User: The target is a DUF4911 domain-containing protein from Desulfobulbaceae. Where does my nanobody sit on it?

Target sequence: MVHDDLCEFCFRIRPERISLFRFILEGYDGLATLSTLDARKGYVKTLVPKSRVGEFLPLMASISALLKK

Starting nanobody: QVQLQESGGGSVQAGGSLTLSCAASGYISSLRWTGWFRQAPGKENEGVAAIDVSDGSTTYADSVKGRFTISRDNAKDTVYLRMNSLKPEDTAIYYCASIWQDEEEGVNDLYWGQGTQVTVSS

Folding the sequences together gives this model.
């Protein structure tokens, strides 16, 4: 059984940065899947394998300023 | 707002040990995850270890498995990183980072501290 539970994190970011966020996440094979919950408000959901949250934290720290203003 | 304070950094000879602490304060949200990442000069941030508050499960970077242990004291809102068998390549600024969830909107916010320097001499 391959069982790496997915953690769900919802973020509010600038709406115009949603595609940038998706592009960045896609560069890290299997790290996170992004779904848009509300494109106008910039609400997005990321699904991150539990075993990779440690990698997700520093990535989010490094790009936070690009996604929020 | 959540405030995170790292401590425990310093200089040590290769093969030595250090324990880092991350204390959280000023919060009105629910803690979900706490972890450590590090940055050496001129390098990208590297995740080191993380702990899930809900069930205490841990994850580690391959470069530190077997040498580092992350733990949490539930009573103190403090997370520890015990670092054994330190190597010169572990030299970096170590940052504590955490994900907190707003109780009303369910939106997550990421916080991190100012970092604590770890220097490992050969």
């Amino acid at each position: 059984m391959v069982h790496d539970d997915l953690c769900e994190f919802c973020f509010r970011i600038r709406p115009e940065r949603i595609s940038l966020f998706r592009f960045i996440l896609e560069g890290y094979d299997g790290l996170a899947t992004l779904s848009t919950l509300d494109a106008r408000k910039g609400y997005v959901k990321t699904l991150v394998p539990k075993s990779r949250v440690g990698e997700f934290l520093p990535l989010m720290a490094s790009i936070s300023a690009l996604l929020k203003k | 707002q959540v405030q995170l304070q790292e401590s425990g950094g310093g200089s040590v000879q290769a093969g030595g040990s250090l324990t880092l602490s991350c204390a959280a304060s000023g919060y009105i949200s629910s803690l979900r995850w706490t972890g450590w990442f590090r940055q050496a000069p001129g390098k990208e941030n590297e995740g080191v270890a993380a702990i899930d508050v809900s069930d205490g499960s841990t994850t580690y970077a391959d470069s530190v498995k077997g040498r580092f242990t992350i733990s949490r004291d539930n009573a103190k809102d403090t997370v520890y990183l015990r670092m054994n068998s330190l190597k010169p390549e572990d030299t970096a600024i170590y940052y504590c980072a955490s994900i907190w969830q707003d109780e009303e909107e369910g939106v997550n916010d990421l916080y991190w501290g100012q970092g604590t320097q770890v220097t490992v001499s050969s």

Reply: The site combines strands carrying target Phe9, Cys10, Phe11 and Tyr43 with a helical stretch from Lys50 to Ser64. The binder's CDR3 lies along the strands and reaches the helical surface, CDR1 meets target Phe9, and CDR2 gathers around target Lys50. All structures and binding outcomes here are computational estimates, with nothing measured. Numbering is sequential along each chain and follows no antibody scheme.

User: Does I99F with G106N damage the interface?

Reply: Yes, predicted binding suffers badly. In CDR3, Ile99 rests against target Phe9 and Leu57, while Gly106 grazes target Cys10. The mutant has no reliable bound model. A phenyl ring may crowd that hydrophobic patch, but either change could be responsible.

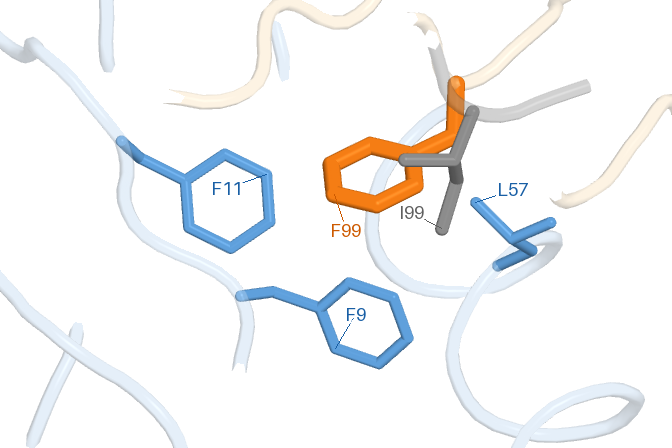
I99F beside target Phe9, Phe11 and Leu57, with the old side chain gray, the new one orange and target residues blue. Dashes in these pictures mark polar contacts in a single prediction; a bond that most other predictions lack is treated as absent in the text.

User: In which direction do T34S and I99V shift affinity?

Reply: Neither; predicted affinity is about the same, so the starting design stays. Binder Val99 still meets target Phe9 and Leu57, suggesting that a smaller branched hydrocarbon can serve. In CDR1, Ser34 gives up threonine's faint touch on target Leu57, and binder Thr59 loses its hydrogen bond to the backbone of target Ser51.

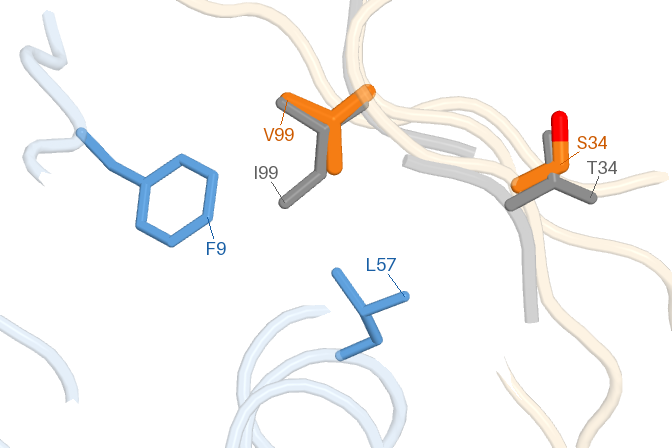
I99V and T34S with target Phe9 and Leu57.

User: Do D52I, S57T and D109N give the target a stronger partner?

Reply: No, a far weaker one is predicted, with no dependable placement. Binder Asp52 and Asp109 form salt bridges with target Lys50 and Lys68, respectively, and binder Ser57 hydrogen-bonds to that same Lys50. Removing both negative charges plausibly loosens CDR2 and CDR3 together.

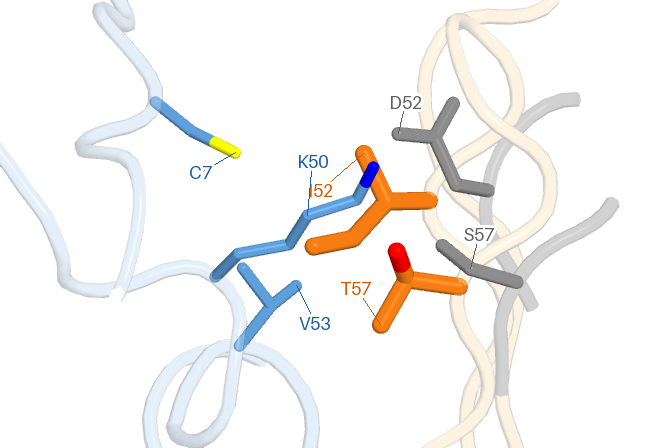
D52I and S57T laid onto the earlier design's pose, near target Cys7, Lys50 and Val53.

User: Would Q101R with G106A compromise the binder's hold?

Reply: Unlikely; the hold is predicted to tighten, making this the best design so far. The contacts of these CDR3 residues don't explain the gain. Neither glutamine nor arginine at 101 steadily engages the target, and Ala106 only brushes target Cys10, as glycine does.

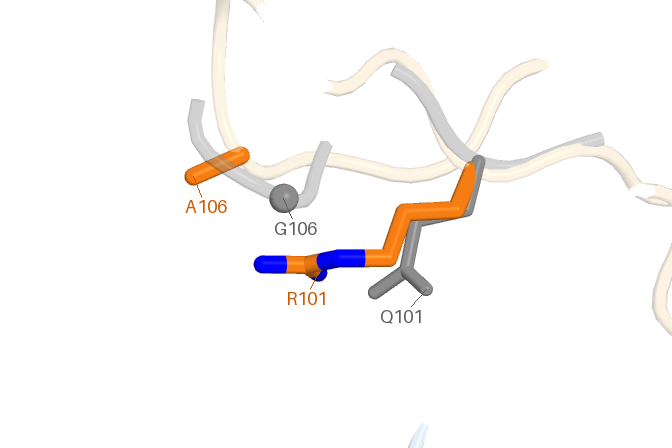
G106A and Q101R, with no target residue near enough to draw.

User: How would I99T with E105S alter the interaction?

Reply: It would weaken it greatly in the predictions, leaving no convincing complex. In the best design so far, Ile99 contacts target Phe9, Phe56 and Leu57, while binder Glu105 makes a salt bridge with target Arg12 and a hydrogen bond with target Tyr43. Threonine brings a hydroxyl to an oily patch, and serine lacks glutamate's charge and reach, so both could hurt.

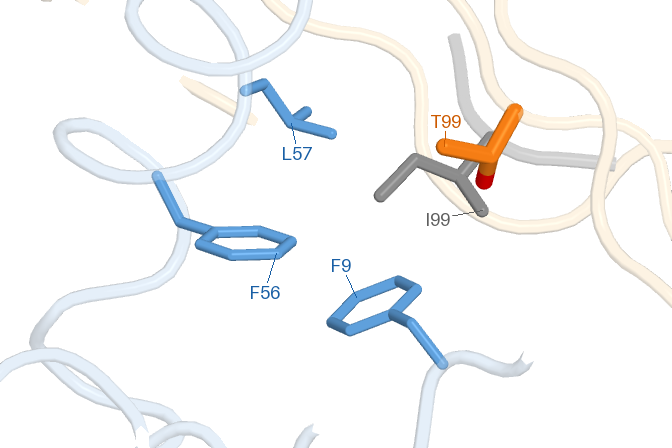
I99T with target Phe9, Phe56 and Leu57.

User: Is D52S with N108F an upgrade over the best design so far?

Reply: No, it's a large predicted downgrade. Binder Ser52 loses aspartate's packing and salt bridge with target Lys50. In CDR3, Phe108 keeps the backbone pairing with target Cys10 and lies against target Phe9 and Phe11, but cannot make asparagine's side-chain hydrogen bond to that backbone. Binder Arg32 also lets go of target Glu8 and Phe9. The lost polar contacts may account for the drop.

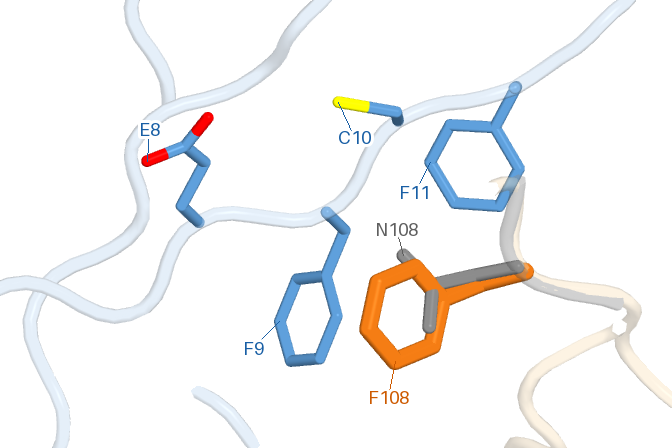
N108F alongside target Glu8, Phe9, Cys10 and Phe11.

User: Do I99S, V107N and L110I harm the interface?

Reply: Yes, binding is expected to suffer severely, and no trustworthy arrangement emerges. All three are hydrophobic CDR3 positions: Ile99 covers target Phe9 and Leu57, Val107 meets target Cys10, Phe11 and Tyr43, and Leu110 meets target Met60 and Ala61. Making two of them polar probably spoils that fit, though the reshaped residue 110 could contribute.

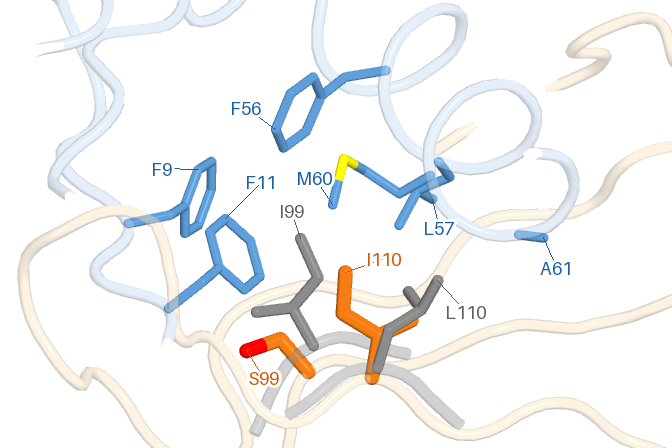
L110I and I99S overlaid on the earlier design's pose, with target Phe9, Leu57, Met60 and Ala61.

User: Which way does affinity move with A97G and I99L?

Reply: Downward; predicted affinity drops. At the base of CDR3, residue 97 skims target Leu57 either way. Binder Leu99 keeps target Phe9 and Leu57 and trades Phe56 for Phe11. However, binder Arg32 loses its contacts and Asp52 its packing against target Lys50, so a small reshaping here may unsettle the other loops.

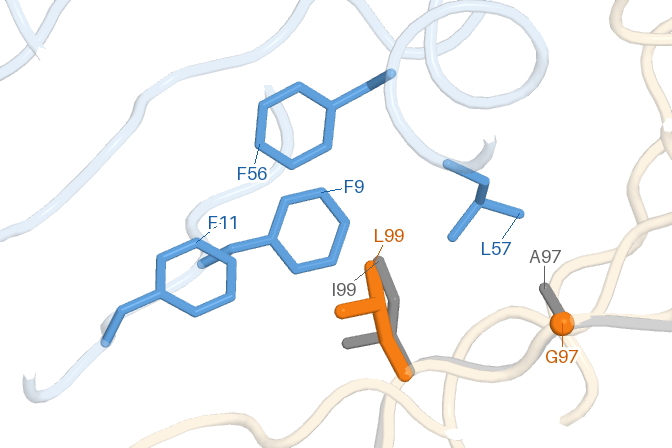
I99L and A97G among target Phe9, Phe11, Phe56 and Leu57.

User: Does G35P with V107I make a stronger partner than the best design so far?

Reply: No, a much weaker one by prediction. Local contact actually grows: Pro35 in CDR1 presses on target Leu57, which glycine hardly reaches, and binder Ile107 adds target Arg12 to valine's contacts. Yet binder Arg32 again disengages, and Asp52 loses packing against target Lys50. The added bulk or proline's rigid backbone may shift the wider fit.

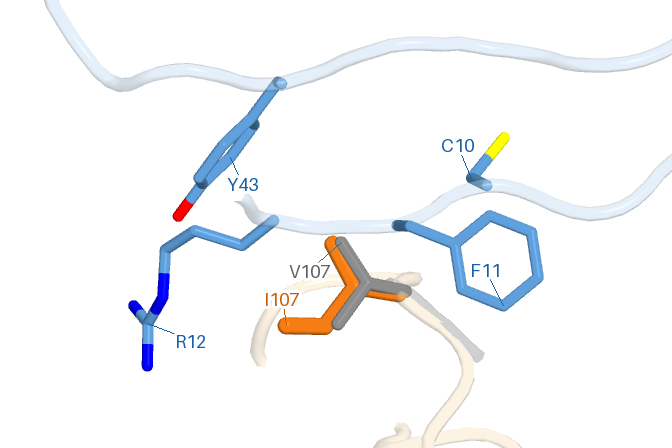
V107I with target Cys10, Phe11, Arg12 and Tyr43.

User: Would G35L with N108A loosen the hold on the target?

Reply: Yes, the predicted hold is far poorer, and the binder's position becomes uncertain. Leucine may not fit where binder Gly35 just reaches target Leu57. Alanine also removes the amide that binder Asn108 uses to bond to the backbone of target Cys10.

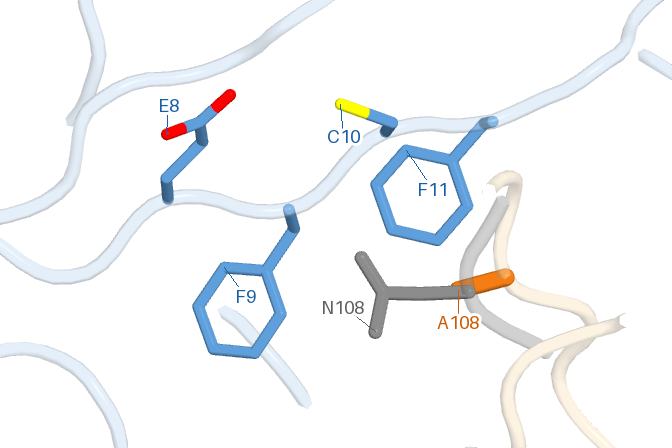
N108A next to target Glu8, Phe9, Cys10 and Phe11.

User: What would W33P with T59D do to the interaction?

Reply: It would weaken it sharply, according to predictions that yield no credible bound structure. Trp33 in CDR1 spans target Cys7, Phe9, Lys50 and Val53, a surface proline is probably too small to cover. In CDR2, aspartate introduces a charge where Thr59 hydrogen-bonds to the backbone of target Ser51.

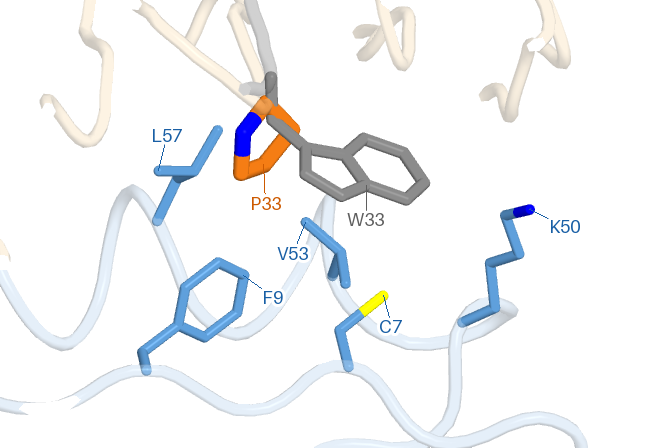
W33P with target Cys7, Phe9, Lys50 and Val53.

User: Is R32N with G35R a step up for binding?

Reply: No, it's a big predicted step down, with no clear docking position. Binder Arg32 lies against target Phe9 and hydrogen-bonds to the backbone of target Glu8, and asparagine may be too short to do both. Arginine at binder position 35 also puts bulk and charge near hydrophobic target Leu57.

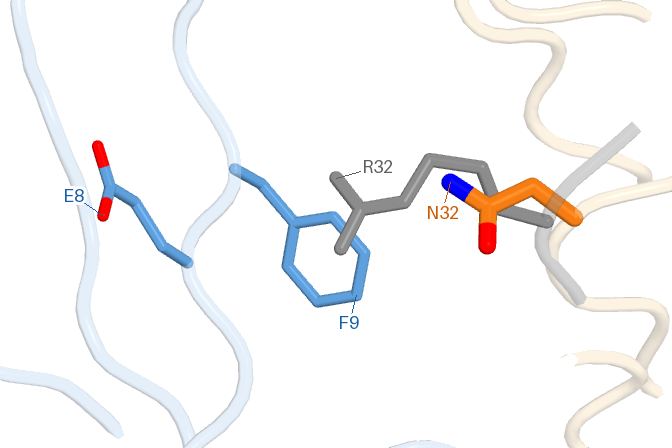
R32N placed on the earlier design's pose, beside target Glu8 and Phe9.

User: Is the interface damaged by S57M with V107A?

Reply: No, predicted binding holds about level, and neither change is kept. Binder Met57 replaces serine's hydrogen bond to target Lys50 with packing. Binder Ala107 retains target Cys10 and Phe11 but loses Tyr43, which binder Glu105 now bonds through its backbone. Both positions seem tolerant, although a gain could be masking a loss.

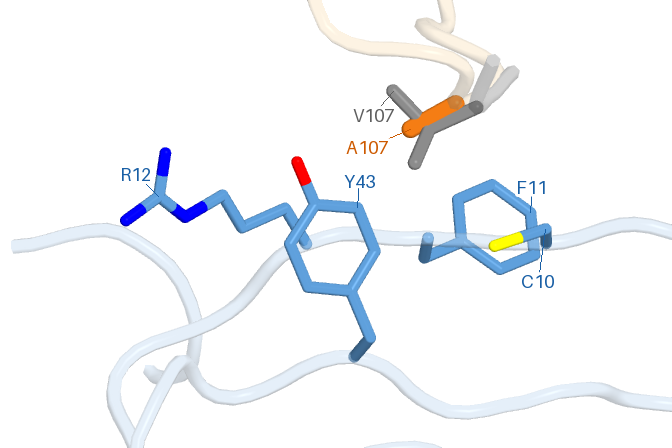
V107A near target Cys10, Phe11, Arg12 and Tyr43.

User: Predict the direction in which R32S and N108K shift affinity.

Reply: Steeply downward; computed affinity falls and the mutant cannot be placed with confidence. Serine probably cannot reach target Glu8 and Phe9 as binder Arg32 does. A long, positive lysine may also fit poorly where the compact binder Asn108 bonds to target Cys10.

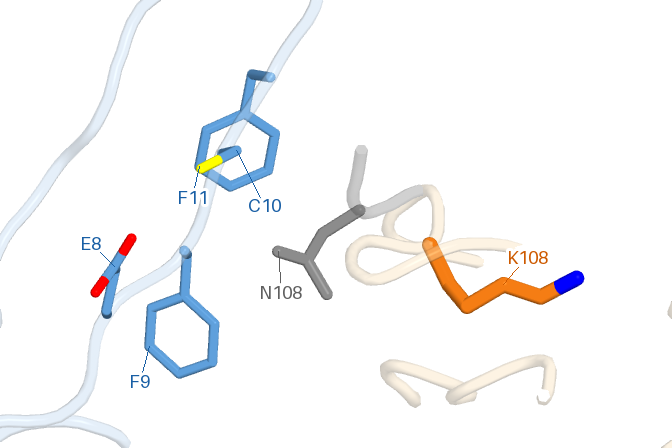
N108K superimposed on the earlier design's pose, with target Glu8, Phe9, Cys10 and Phe11.

User: Does the target get a stronger partner from S29D, A106G and N108D?

Reply: Yes, a stronger one is predicted, and it becomes the best design so far. Binder Asp108 preserves both the backbone and side-chain hydrogen bonds to target Cys10 and stays against target Phe9, though it leaves Phe11. Residue 29 in CDR1 has no stable contact before or after, and the restored Gly106 still only grazes target Cys10. No new contact explains the gain, and no single change can take the credit.

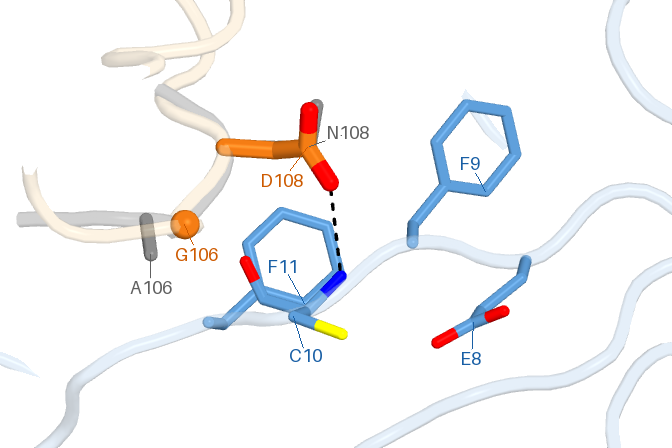
N108D and A106G with target Glu8, Phe9, Cys10 and Phe11.

User: Are S30R and S57Y likely to compromise the hold?

Reply: No, the modelled hold tightens, and both changes carry forward. In CDR2, Tyr57 exchanges serine's hydrogen bond to target Lys50 for packing against target Lys50 and Ser51. The ring's broad surface is a plausible reason. Residue 30 in CDR1 makes no lasting contact as serine or arginine, but an indirect contribution remains possible.

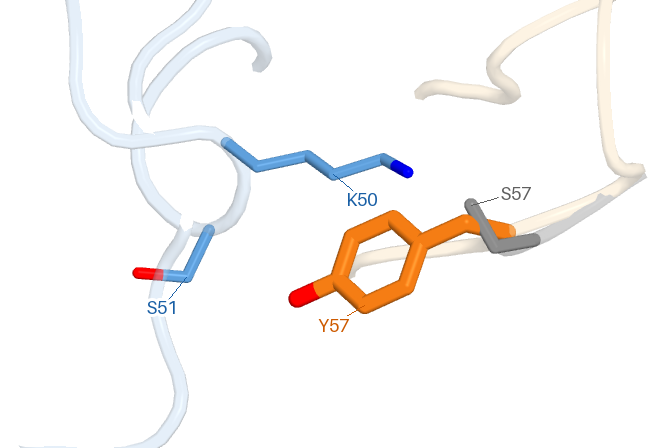
S57Y beside target Lys50 and Ser51.

User: How would Y57F with V107M affect the interaction?

Reply: It is expected to stay much the same, so the best design so far stands. Binder Phe57 covers target Lys50 and Ser51 as tyrosine does, suggesting that the hydroxyl is dispensable. Binder Met107 adds target Cys10 to valine's contacts with Phe11 and Tyr43, without evident benefit.

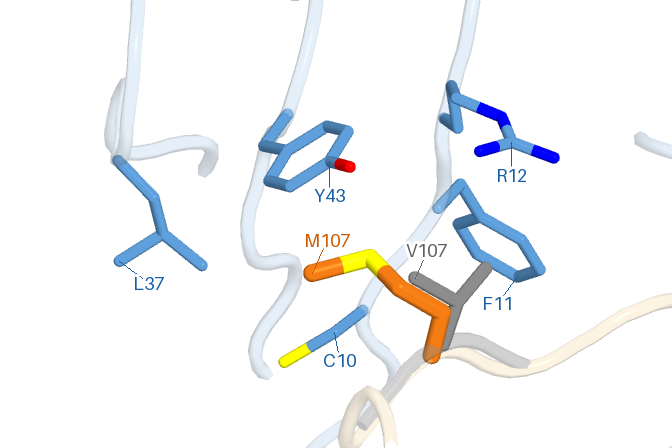
V107M among target Cys10, Phe11, Arg12, Leu37 and Tyr43.

User: Is I99Q with D109S an upgrade?

Reply: No, it's a major predicted downgrade, lacking a reliable bound structure. Glutamine replaces binder Ile99 with a polar group beside target Phe9 and Leu57, and serine removes the charge pairing binder Asp109 with target Lys68. Either could explain the loss.

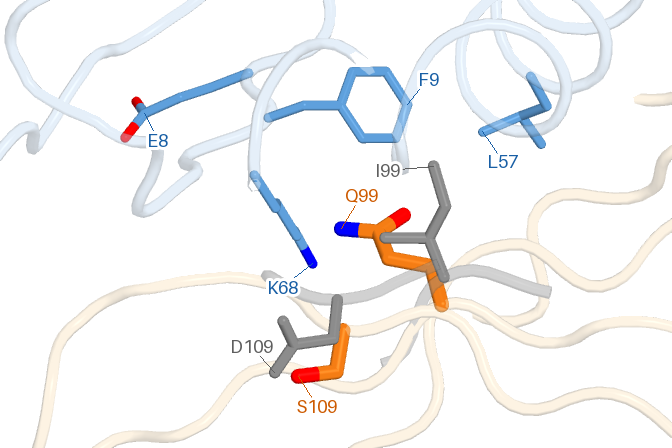
I99Q and D109S with target Glu8, Phe9, Leu57 and Lys68.

User: Which design is best overall, and what does this target want from a binder?

Reply: The best carries S29D, S30R, S57Y, Q101R and N108D. Its predicted binding is far better than the starting design's, and its interface is modelled with confidence.

Final sequence: QVQLQESGGGSVQAGGSLTLSCAASGYIDRLRWTGWFRQAPGKENEGVAAIDVSDGYTTYADSVKGRFTISRDNAKDTVYLRMNSLKPEDTAIYYCASIWRDEEEGVDDLYWGQGTQVTVSS

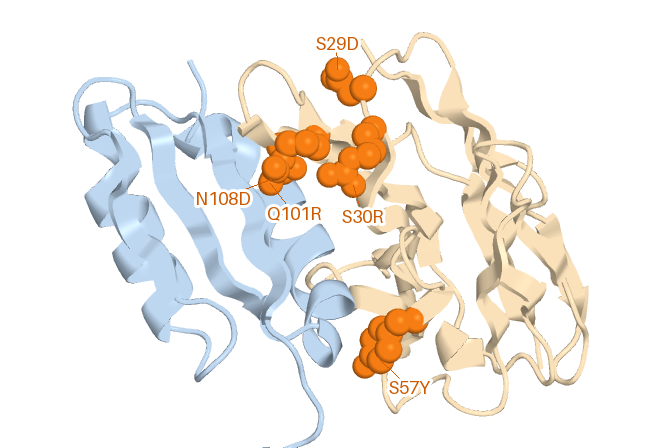
The final complex, with the target pale blue, the binder pale orange and side chains that differ from the start as orange spheres.

The predictions favor a compact, beta-branched hydrophobic residue at binder position 99, isoleucine or valine, against target Phe9 and Leu57. Around it, binder Trp33 bridges strand and helix, while Leu110 and the untested framework residues Phe37 and Trp112 cover the region around target Ala61.

Along the strands, they favor binder Arg32 reaching target Glu8, and aspartate or asparagine at 108 bonding to target Cys10. They also favor keeping binder Asp52, Asp55 and Asp109 opposite the target's lysines, with an aromatic ring at 57 over target Lys50 and Ser51. Binder position 107 appears to accept alanine, valine or methionine.

They disfavor polar or aromatic residues at binder position 99, replacing Gly35 or Trp33, shortening Arg32, and neutralizing Asp52 or Asp109. Each of those changes comes paired with others, so these warnings are inferences. Extra local contact alone does not ensure better predicted binding, especially when contacts elsewhere are lost.